Reshaping an antibody Fv against a Microgenomates plasmid stabilization protein

The target, a plasmid stabilization system protein from the Microgenomates group (possibly one domain of it): MSEIDEPIYHVFFTKTSHKQYQKLDKLTQKKVDKAILRLQESPNQPNTERLVGHPEAGYRYRIGNYRMLFDIYPDNEIYILHIWPRGKDYKK

The starting antibody Fv: VH: EVQLQQSGPELVKPGASVKISCKASGYTFTNYIMHWVKQSHGKSLEWVGYTYAFTGYSGYNQKFKSKATLTLDNSSRTAYMELRSLTSEDSAVYYCVREIHVEPGINLYYWGQGTTLTVSS VL: DIKMTQSPSSMYASLGERVTITCKASQGIDNYLSWFQQKPGKSPKTLIYRASNLMDGVPSRFSGSGSGQDYSLTISSLEYEDMGIYYCLQKFGGRPTFGAGTKLELK

Co-folded model of the target and the binder:
């Protein structure tokens, strides 16, 4: 369905996050899809946490046992950089 | 090899609509953003907008939002640009173009051969 | 939208000459600028990405420099195959916008 013309925020996946998305099971992919729809309205969501001083990304979105890392760019663009299991950041 | 094959030239009358196609091959269609660019006889280049097969959404240059509709068909790996209410000012060569990688900024690298649109009374 | 002012609009140069083309943005664009070349009857070809990164397969005589609002494309030693029109493109804030182009012709 292509009736929705333009969201408020435009969400993109990098090569890395595309690959990570493709490795997720279908249920988790559907949860990510819902998160993308919410981010398209605003990055300021209950599940969003700003990451200060992290080299990997400026923001983190909680999706169950996963974390979706993203940055916000001018003109309302959001780049999904990683989709990692909970706790991955700490171990690396 | 990445290839973008555009539909052939169009000669149309003012007020009509036209739908230009861009068939992609040589890459995973859902992983990349497809852009559309207008080149006028003054050699000026203008970004029209994009389609993104992964999300199914399009984004537009505000100048073209009332003129163009950008869509795609994942099964045929084809992007479309429909231009409506045509005037002589819409006469141009239109390109589909893919970024080399999806990343912040823009790096238009893989260009279609162009589609010439002539709007003539 | 960010306006790109490209200079010169056209120029003649001799083989072996050092050629410089400039683009000035109406605000800072944090090096989110590309350069491309278009030969007559052909699609554009990207030479430089992110102000200074040379694309694979582009000869090393091409280089890009600049920051903030001011950017340059340099051809260190002009070759016959370098004739064509050169454009800059920014994508930092607002919609992507192009410079008006620089037509480079053999003297």
């Amino acid at each position: 369905m292509s009736e929705i013309d333009e969201p408020i925020y435009h969400v993109f996946f990098t090569k890395t996050s595309h690959k990570q998305y493709q490795k997720l099971d279908k249920l988790t992919q559907k949860k990510v899809d819902k998160a993308i729809l919410r981010l398209q309205e605003s990055p300021n969501q209950p599940n969003t946490e700003r990451l200060v001083g992290h080299p990997e990304a400026g923001y983190r979105y909680r999706i169950g046992n996963y974390r979706m890392l993203f940055d916000i760019y001018p003109d309302n663009e959001i780049y999904i950089l990683h989709i990692w299991p909970r706790g991955k950041d700490y171990k690396k | 090899e990445v290839q973008l094959q555009q539909s052939g030239p169009e000669l149309v009358k003012p007020g009509a609509s036209v739908k230009i196609s861009c068939k992609a091959s040589g890459y995973t269609f859902t992983n990349y953003i497809m852009h559309w660019v207008k080149q006028s006889h003054g050699k000026s280049l203008e970004w029209v907008g994009y389609t993104y097969a992964f999300t199914g959404y399009s984004g537009y240059n505000q100048k073209f939002k009332s003129k163009a509709t950008l869509t795609l068909d994942n099964s045929s790996r084809t992007a479309y640009m429909e231009l409506r209410s045509l005037t002589s000012e819409d006469s141009a060569v239109y390109y589909c173009v893919r970024e080399i990688h999806v990343e912040p900024g823009i790096n238009l690298y893989y260009w279609g051969q162009g589609t010439t649109l002539t709007v003539s009374s | 939208d960010i306006k790109m002012t490209q200079s010169p609009s056209s120029m003649y140069a001799s083989l072996g000459e050092r050629v410089t083309i400039t683009c000035k943005a109406s605000q800072g664009i944090d090096n989110y600028l590309s350069w491309f070349q278009q030969k007559p009857g052909k699609s554009p070809k990207t030479l430089i990405y992110r102000a200074s990164n040379l694309m694979d397969g582009v000869p090393s005589r091409f280089s890009g420099s600049g920051s903030g609002q001011d950017y340059s494309l340099t051809i260190s030693s002009l070759e016959y195959e370098d004739m064509g029109i050169y454009y800059c493109l920014q994508k930092f804030g607002g919609r992507p916008t192009f410079g008006a182009g620089t037509k480079l012709e053999l003297k």

The site spans target strands carrying H10 to F13, Y73, E77 and Y79, helices carrying K15, H18, Y21 and Q40, and loop residues such as T14 and D75. HC and LC mark the antibody's heavy and light chains, each numbered sequentially. Initially, HC I33, Y50 and Y52 surround target F12, HC F54 lies against target F13, H18 and Y21, and HC P104 rests on target Y73 and Y79.

All structures and effects on binding here come from a prediction model's assessment of the interface, not from measurement. Each round modifies the baseline, the best design so far, and is compared with it.

Q: What does HC G105->D + LC G94->E do in CDR-H3 and CDR-L3?

A: The pair is predicted to destabilize the complex severely, so the baseline stays. The glycines graze target Y79 and D75, respectively, whereas the variant cannot be placed reliably. A glutamate beside target D75 may be repelled, and both substitutions sacrifice glycine's flexibility, but their effects cannot be separated.

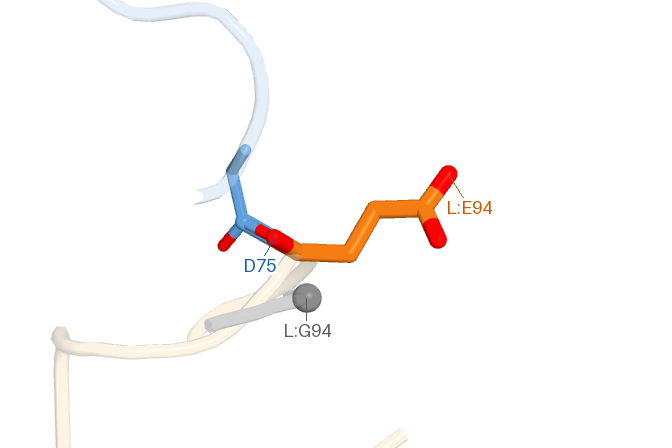
LC G94->E near target D75, with the old side chain gray, the new one orange and target residues blue. Only one of the repeated predictions is pictured each time, with dashes for its possible hydrogen bonds; some don't hold up in repeat predictions, and the text doesn't count them.

Q: How does HC V102->P + HC L108->K, both in CDR-H3, fare?

A: It is superior by the score and becomes the baseline. HC V102 lay against target F13, while the proline meets F12. HC N31 gains hydrogen bonds to the backbone of target F13 and T14, and HC E103 reaches T14. Proline may brace the loop, although HC 108, which has no lasting contact in either form, could contribute indirectly.

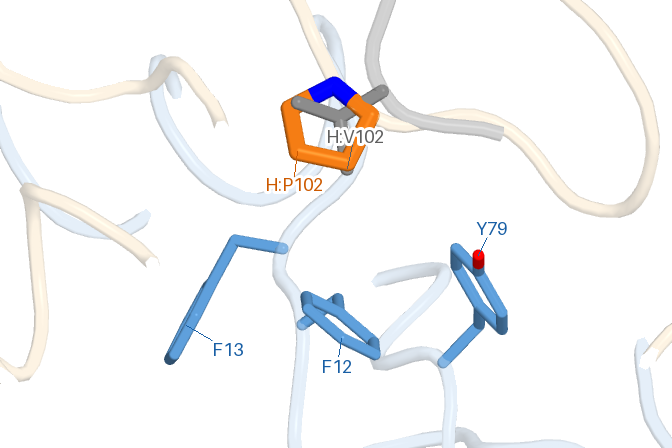
HC V102->P with target F12, F13 and Y79.

Q: What follows from HC F29->I in CDR-H1 + HC P104->T in CDR-H3?

A: This is expected to hurt and is dropped. The isoleucine skims target H18, where the phenylalanine had no regular partner. Threonine keeps proline's contacts with target Y73 and Y79, so lost contacts do not explain the result. Its polar hydroxyl may suit these aromatic rings less well.

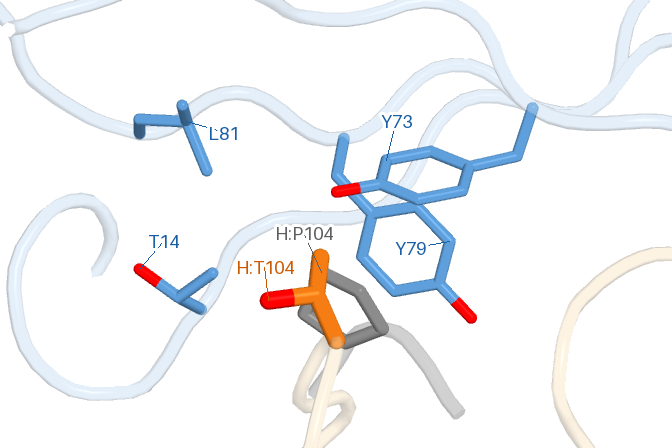
HC P104->T with target T14, Y73, Y79 and L81.

Q: What about HC F29->Y + HC N31->R in CDR-H1, + HC F54->Y in CDR-H2?

A: The combination is computed to be strongly unfavorable and is discarded. No dependable binding mode emerges. HC N31 had bonded to the target backbone, which a long arginine may be unable to reproduce. The added hydroxyl at HC 54 might also fit poorly among target F13, H18 and Y21.

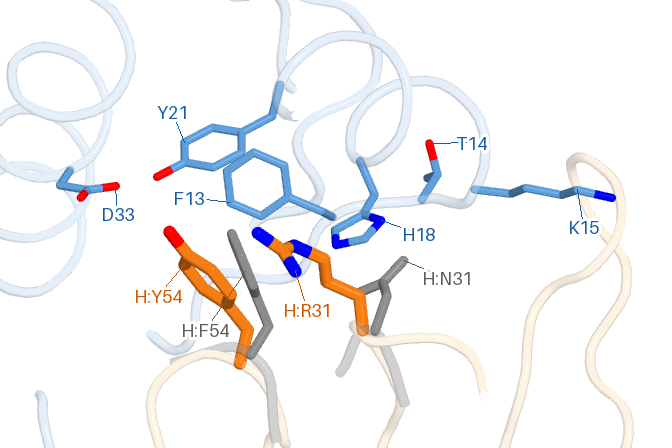
HC N31->R + HC F54->Y overlaid on the earlier pose, near target F13, T14, H18 and Y21.

Q: How does the complex respond to HC Y50->R + HC F54->L in CDR-H2?

A: The variant is far inferior by the score, and the baseline holds. HC Y50 had hydrogen-bonded to target H10 and pressed against H10 and F12. In a shifted pose, arginine instead forms a salt bridge with target E6. Leucine leaves target F13, H18 and Y21 and only brushes V11 and I36. The new charge pair apparently cannot make up for the lost aromatic packing.

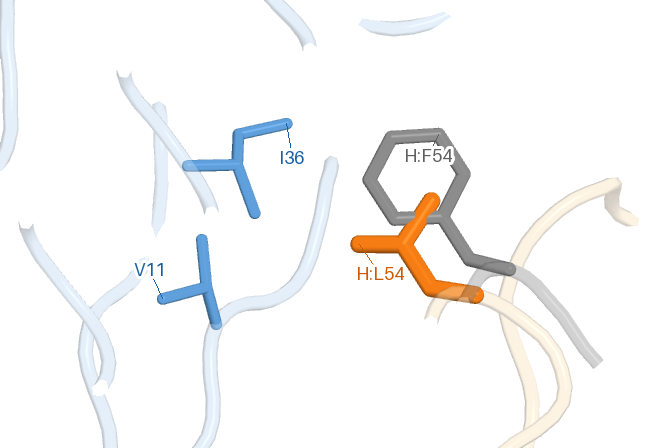
HC F54->L near target V11 and I36, with the old binder overlaid on the new pose.

Q: What is the effect of HC F29->Y + HC N31->D in CDR-H1?

A: It is expected to hurt considerably and is not kept. HC 29 still has no consistent partner. Aspartate stays against target H18 but loses asparagine's bonds to the F13 and T14 backbone, and HC P102 loses target F12. Aspartate lacks asparagine's side-chain hydrogen bond donor, a plausible cause, though the tyrosine may share responsibility.

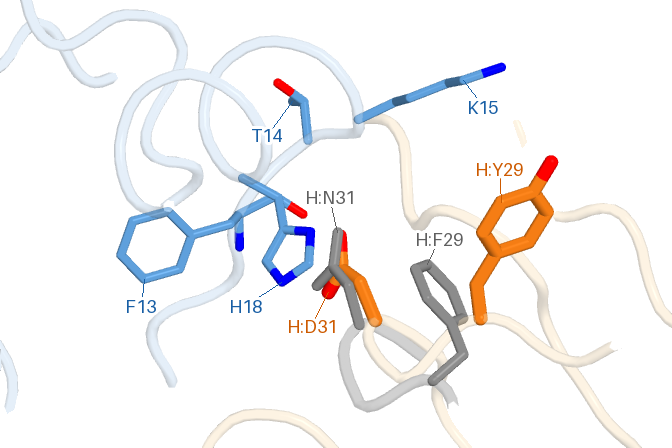
HC N31->D + HC F29->Y with target F13, T14, K15 and H18.

Q: Where does HC Y50->A in CDR-H2 + LC G94->N in CDR-L3 lead?

A: A large destabilization is predicted, leaving the baseline in place. Alanine retains none of tyrosine's contacts with target H10 and F12. The antibody shifts, taking LC 94 from the edge of target P74, D75 and E77 to a hydrogen bond with E6. As with the earlier arginine, removing the HC Y50 ring may unseat the interface.

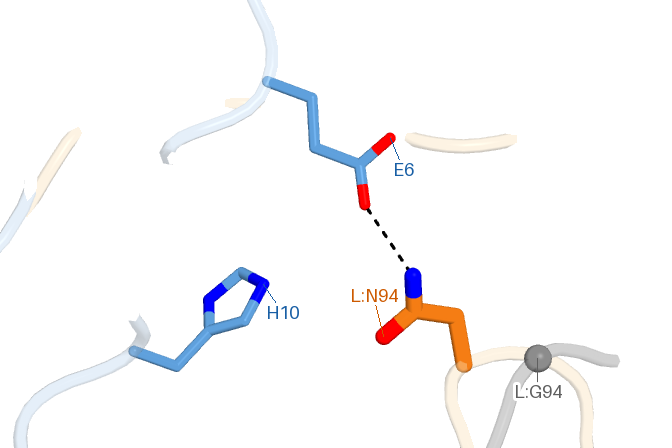
LC G94->N near target E6 and H10, with the old binder overlaid on the new pose.

Q: How does HC P104->I in CDR-H3 + LC G94->K in CDR-L3 compare?

A: It is about level by the score, so the baseline is retained. Isoleucine preserves the packing with target Y73 and Y79, as might be expected of another nonpolar residue. Lysine turns glycine's glancing contact into packing and a backbone hydrogen bond with target D75, while HC E103 loses target T14. Gains and losses may cancel.

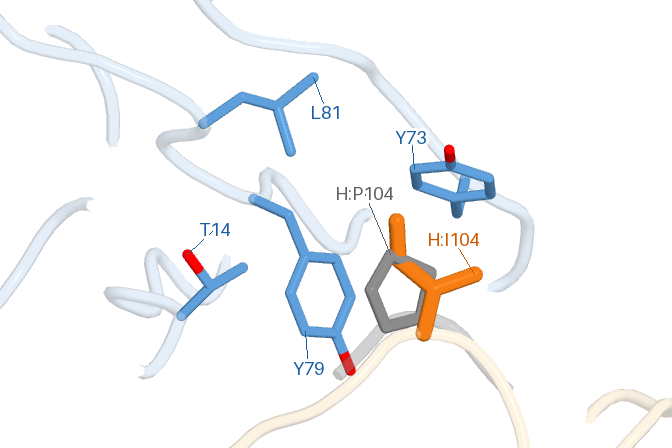
HC P104->I with target T14, Y73, Y79 and L81.

Q: What happens with HC Y52->E + HC G59->S in CDR-H2?

A: The pair is computed to be unfavorable and is set aside. HC Y52 had covered target F12 and bonded to the F13 backbone. The pose moves, with glutamate bonding to target H10 and Q40, and serine bonding to E6, which glycine only skirted. HC Y50 also loses target F12, suggesting that the new polar contacts are a poor trade for covering that ring.

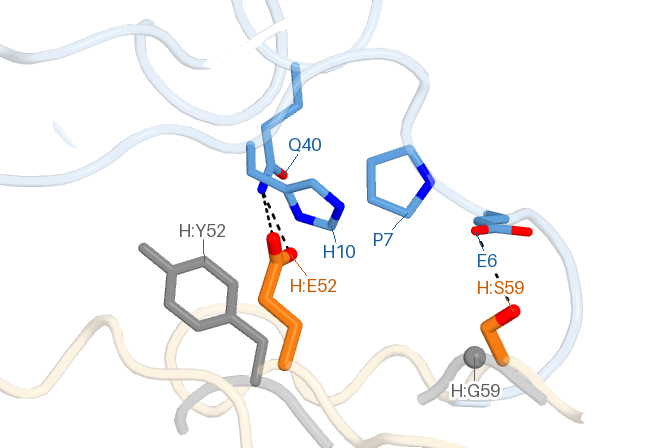
HC Y52->E + HC G59->S near target E6, H10 and Q40, with the old binder overlaid on the new pose.

Q: And HC Y52->D + HC S58->W in the same loop?

A: This is far inferior by the score and is rejected. The model finds no convincing placement. Aspartate lacks tyrosine's reach and its ring for target F12. Tryptophan also adds considerable bulk where serine lightly met target D5, E6, P7 and H10, so either substitution could be responsible.

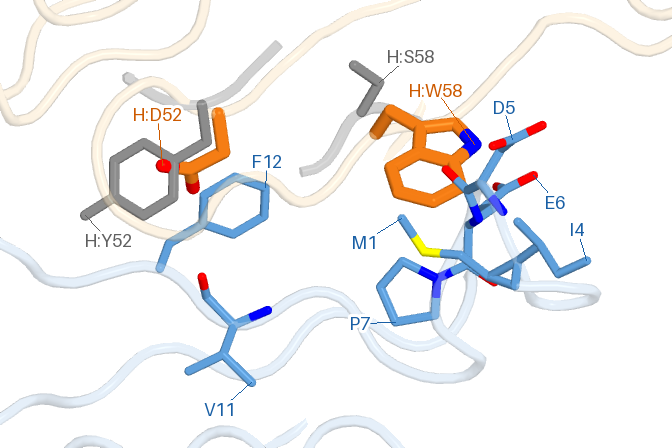
HC S58->W + HC Y52->D overlaid on the earlier pose, near target D5, E6, P7 and F12.

Q: What does HC E103->K in CDR-H3 + LC G94->S in CDR-L3 bring?

A: It is predicted to destabilize the complex markedly, and the baseline stands. HC E103 had rested on target T14 and bonded through its own backbone to Y79. In the displaced pose, lysine merely grazes target Y79, and serine's light contact narrows to D75. Reversing the charge near target K15 may introduce repulsion.

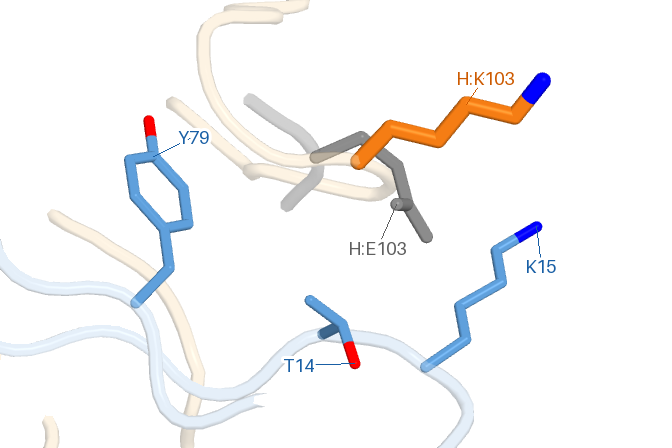
HC E103->K with target T14, K15 and Y79.

Q: What comes of HC Y52->S + HC S58->G + HC G59->A in CDR-H2?

A: The set is expected to hurt badly and is not adopted. Serine at HC 52 loses tyrosine's hold on target F12 and F13, and the antibody repositions. Glycine skims target D5 and E6, and alanine settles against E6. HC H101 picks up target F12 as HC Y50 loses it, which seemingly does not replace the original tyrosine pair.

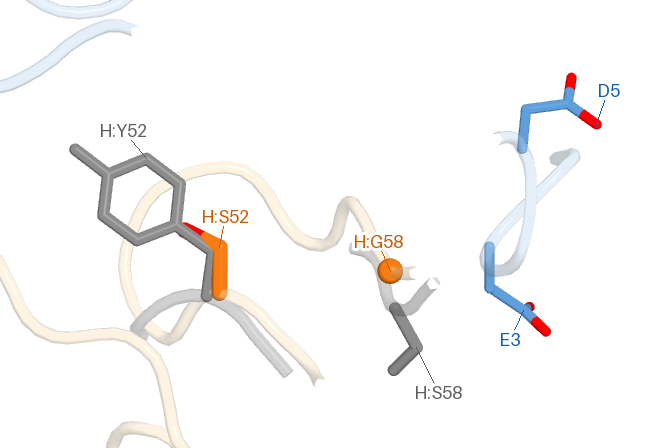
HC S58->G + HC Y52->S near target E3 and D5, with the old binder overlaid on the new pose.

Q: How does HC T28->S in CDR-H1 + HC I100->P in CDR-H3 turn out?

A: The pair is computed to be favorable and is carried forward. Neither position contacts the target consistently before or after, and HC Y50 even loses its packing against target H10. The contacts therefore do not explain the gain. Proline might help preorganize CDR-H3.

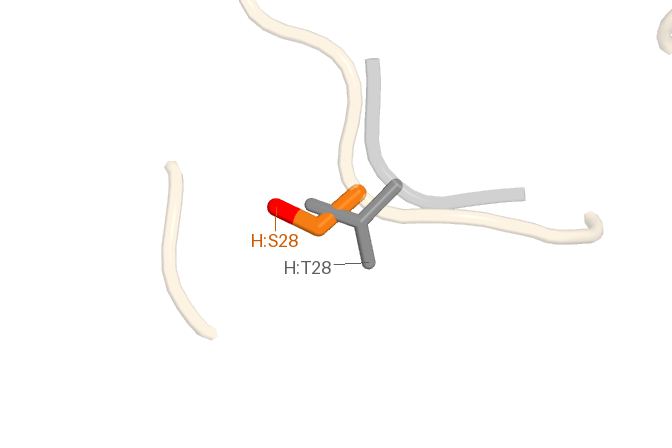
HC T28->S, with no target residue close enough to be drawn.

Q: What about HC Y52->I + HC S58->L in CDR-H2, + HC P104->M in CDR-H3?

A: The result is strongly unfavorable by computation, and the baseline is unchanged. No trustworthy pose results. Isoleucine is nonpolar but cannot supply tyrosine's hydrogen bond to the target F13 backbone. Leucine adds bulk near target E6 and H10, and methionine replaces the rigid ring against target Y73 and Y79, so the cause is unresolved.

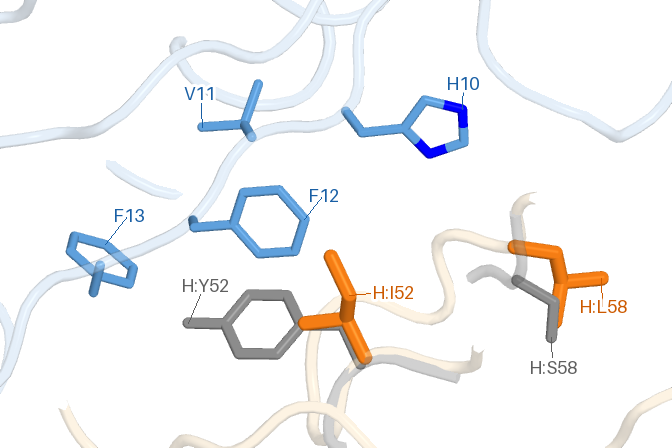
HC Y52->I + HC S58->L overlaid on the earlier pose, near target H10, V11, F12 and F13.

Q: What is the outcome of HC Y52->S + HC F54->Y in CDR-H2, + LC G94->V in CDR-L3?

A: The variant is much inferior by the score and is discarded. Its placement is too uncertain to assign contacts. The substitutions remove a ring from target F12, add a hydroxyl near F13, H18 and Y21, and put a branched side chain near P74 and D75. The result fits the pattern at HC 52 without isolating it.

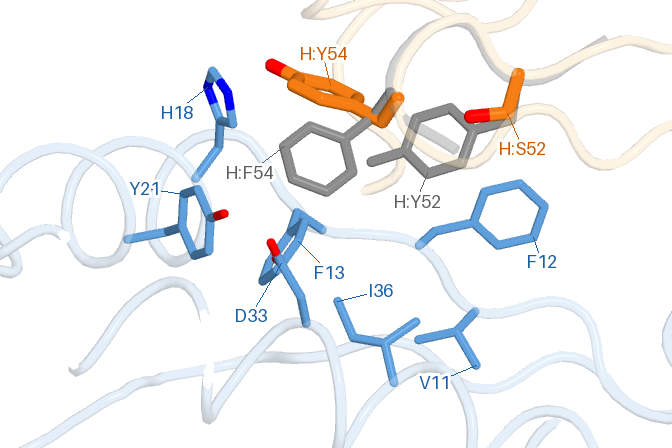
HC F54->Y + HC Y52->S overlaid on the earlier pose, near target F12, F13, H18 and Y21.

Q: How does HC F29->S + HC T30->I in CDR-H1 fare?

A: It is expected to help and becomes the baseline. A light contact with target H18 passes from HC T30 to the new serine, while isoleucine has no steady partner. HC P102 also gains target Y79. A small residue at HC 29 may let the loop settle differently, but such modest contact changes leave the reason uncertain.

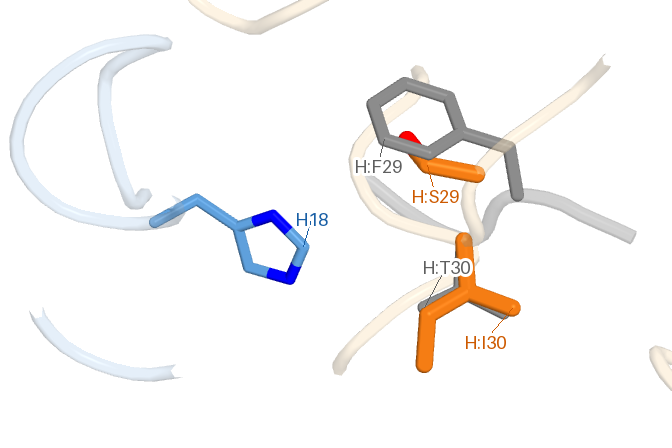
HC F29->S + HC T30->I near target H18.

Q: What does HC Y57->M + HC G59->N in CDR-H2, + LC G93->N in CDR-L3 do?

A: The set is predicted to stabilize the complex and is kept. Tyrosine lay against target P7 and Q40, whereas flexible methionine fits against I8, H10 and Q40. HC N59 packs against and hydrogen-bonds to target H10, which glycine only brushed. LC N93 extends a faint contact from target P74 to D75. HC Y50 loses its bond to target H10, and HC K65 its salt bridge with target E6. Closer engagement of H10 may outweigh these losses, though no substitution is tested alone.

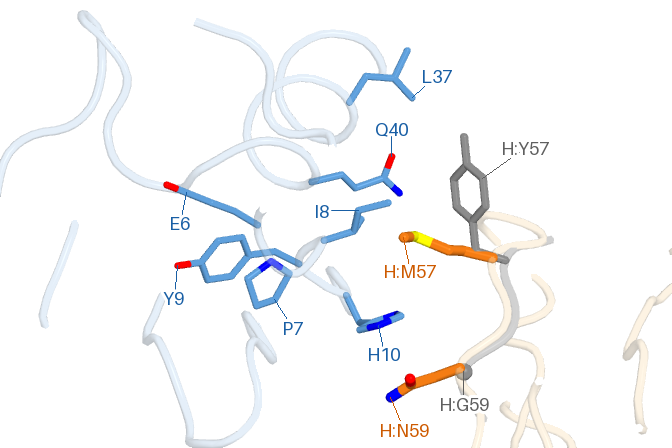
HC Y57->M + HC G59->N with target P7, I8, H10 and Q40.

The best design overall is far superior to the start by the score and has a confidently predicted interface. It carries HC T28->S + HC F29->S + HC T30->I + HC Y57->M + HC G59->N + HC I100->P + HC V102->P + HC L108->K + LC G93->N.

Its sequences: VH: EVQLQQSGPELVKPGASVKISCKASGYSSINYIMHWVKQSHGKSLEWVGYTYAFTGMSNYNQKFKSKATLTLDNSSRTAYMELRSLTSEDSAVYYCVREPHPEPGINKYYWGQGTTLTVSS VL: DIKMTQSPSSMYASLGERVTITCKASQGIDNYLSWFQQKPGKSPKTLIYRASNLMDGVPSRFSGSGSGQDYSLTISSLEYEDMGIYYCLQKFNGRPTFGAGTKLELK

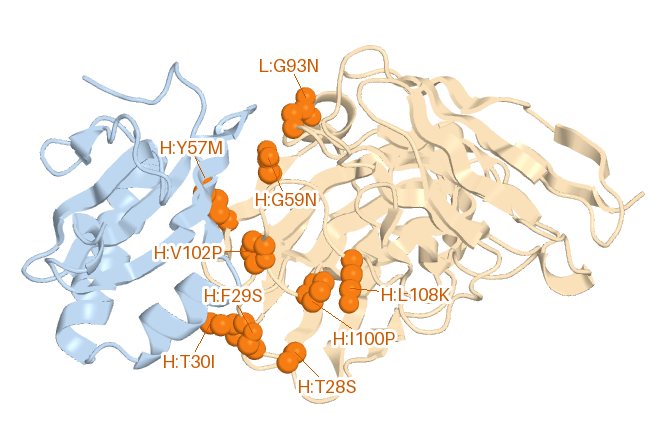
The whole final complex, with the target pale blue, the binder pale orange and side chains that differ from the start as orange spheres.

The predictions favor an aromatic and nonpolar core around target F12 and F13. HC I33, Y50, Y52 and P102 cover target F12, HC Y52 bonds to the target F13 backbone, and HC F54 fits against target F13, H18 and Y21. A neutral amide at HC 31 suits the backbone of target F13 and T14.

Around that core, the favored design places methionine at HC 57 and asparagine at HC 59 against target H10. In CDR-H3, it has prolines at HC 100 and 102, glutamate at HC 103 beside target T14 and K15, and proline at HC 104 against target Y73 and Y79, where isoleucine also appears tolerated. LC K91 supplies a positive charge for target E77, and LC G94 bonds through its backbone to target D75.

The predictions argue against replacing HC Y50, Y52 or F54, charging HC 31, reversing the charge at HC 103, or trading core packing for bonds to target E6. Bulk at HC 58 is also suspect, and among replacements at LC 94, only lysine appears in a variant that holds level. Since every round combines substitutions, these preferences for individual positions remain inferences.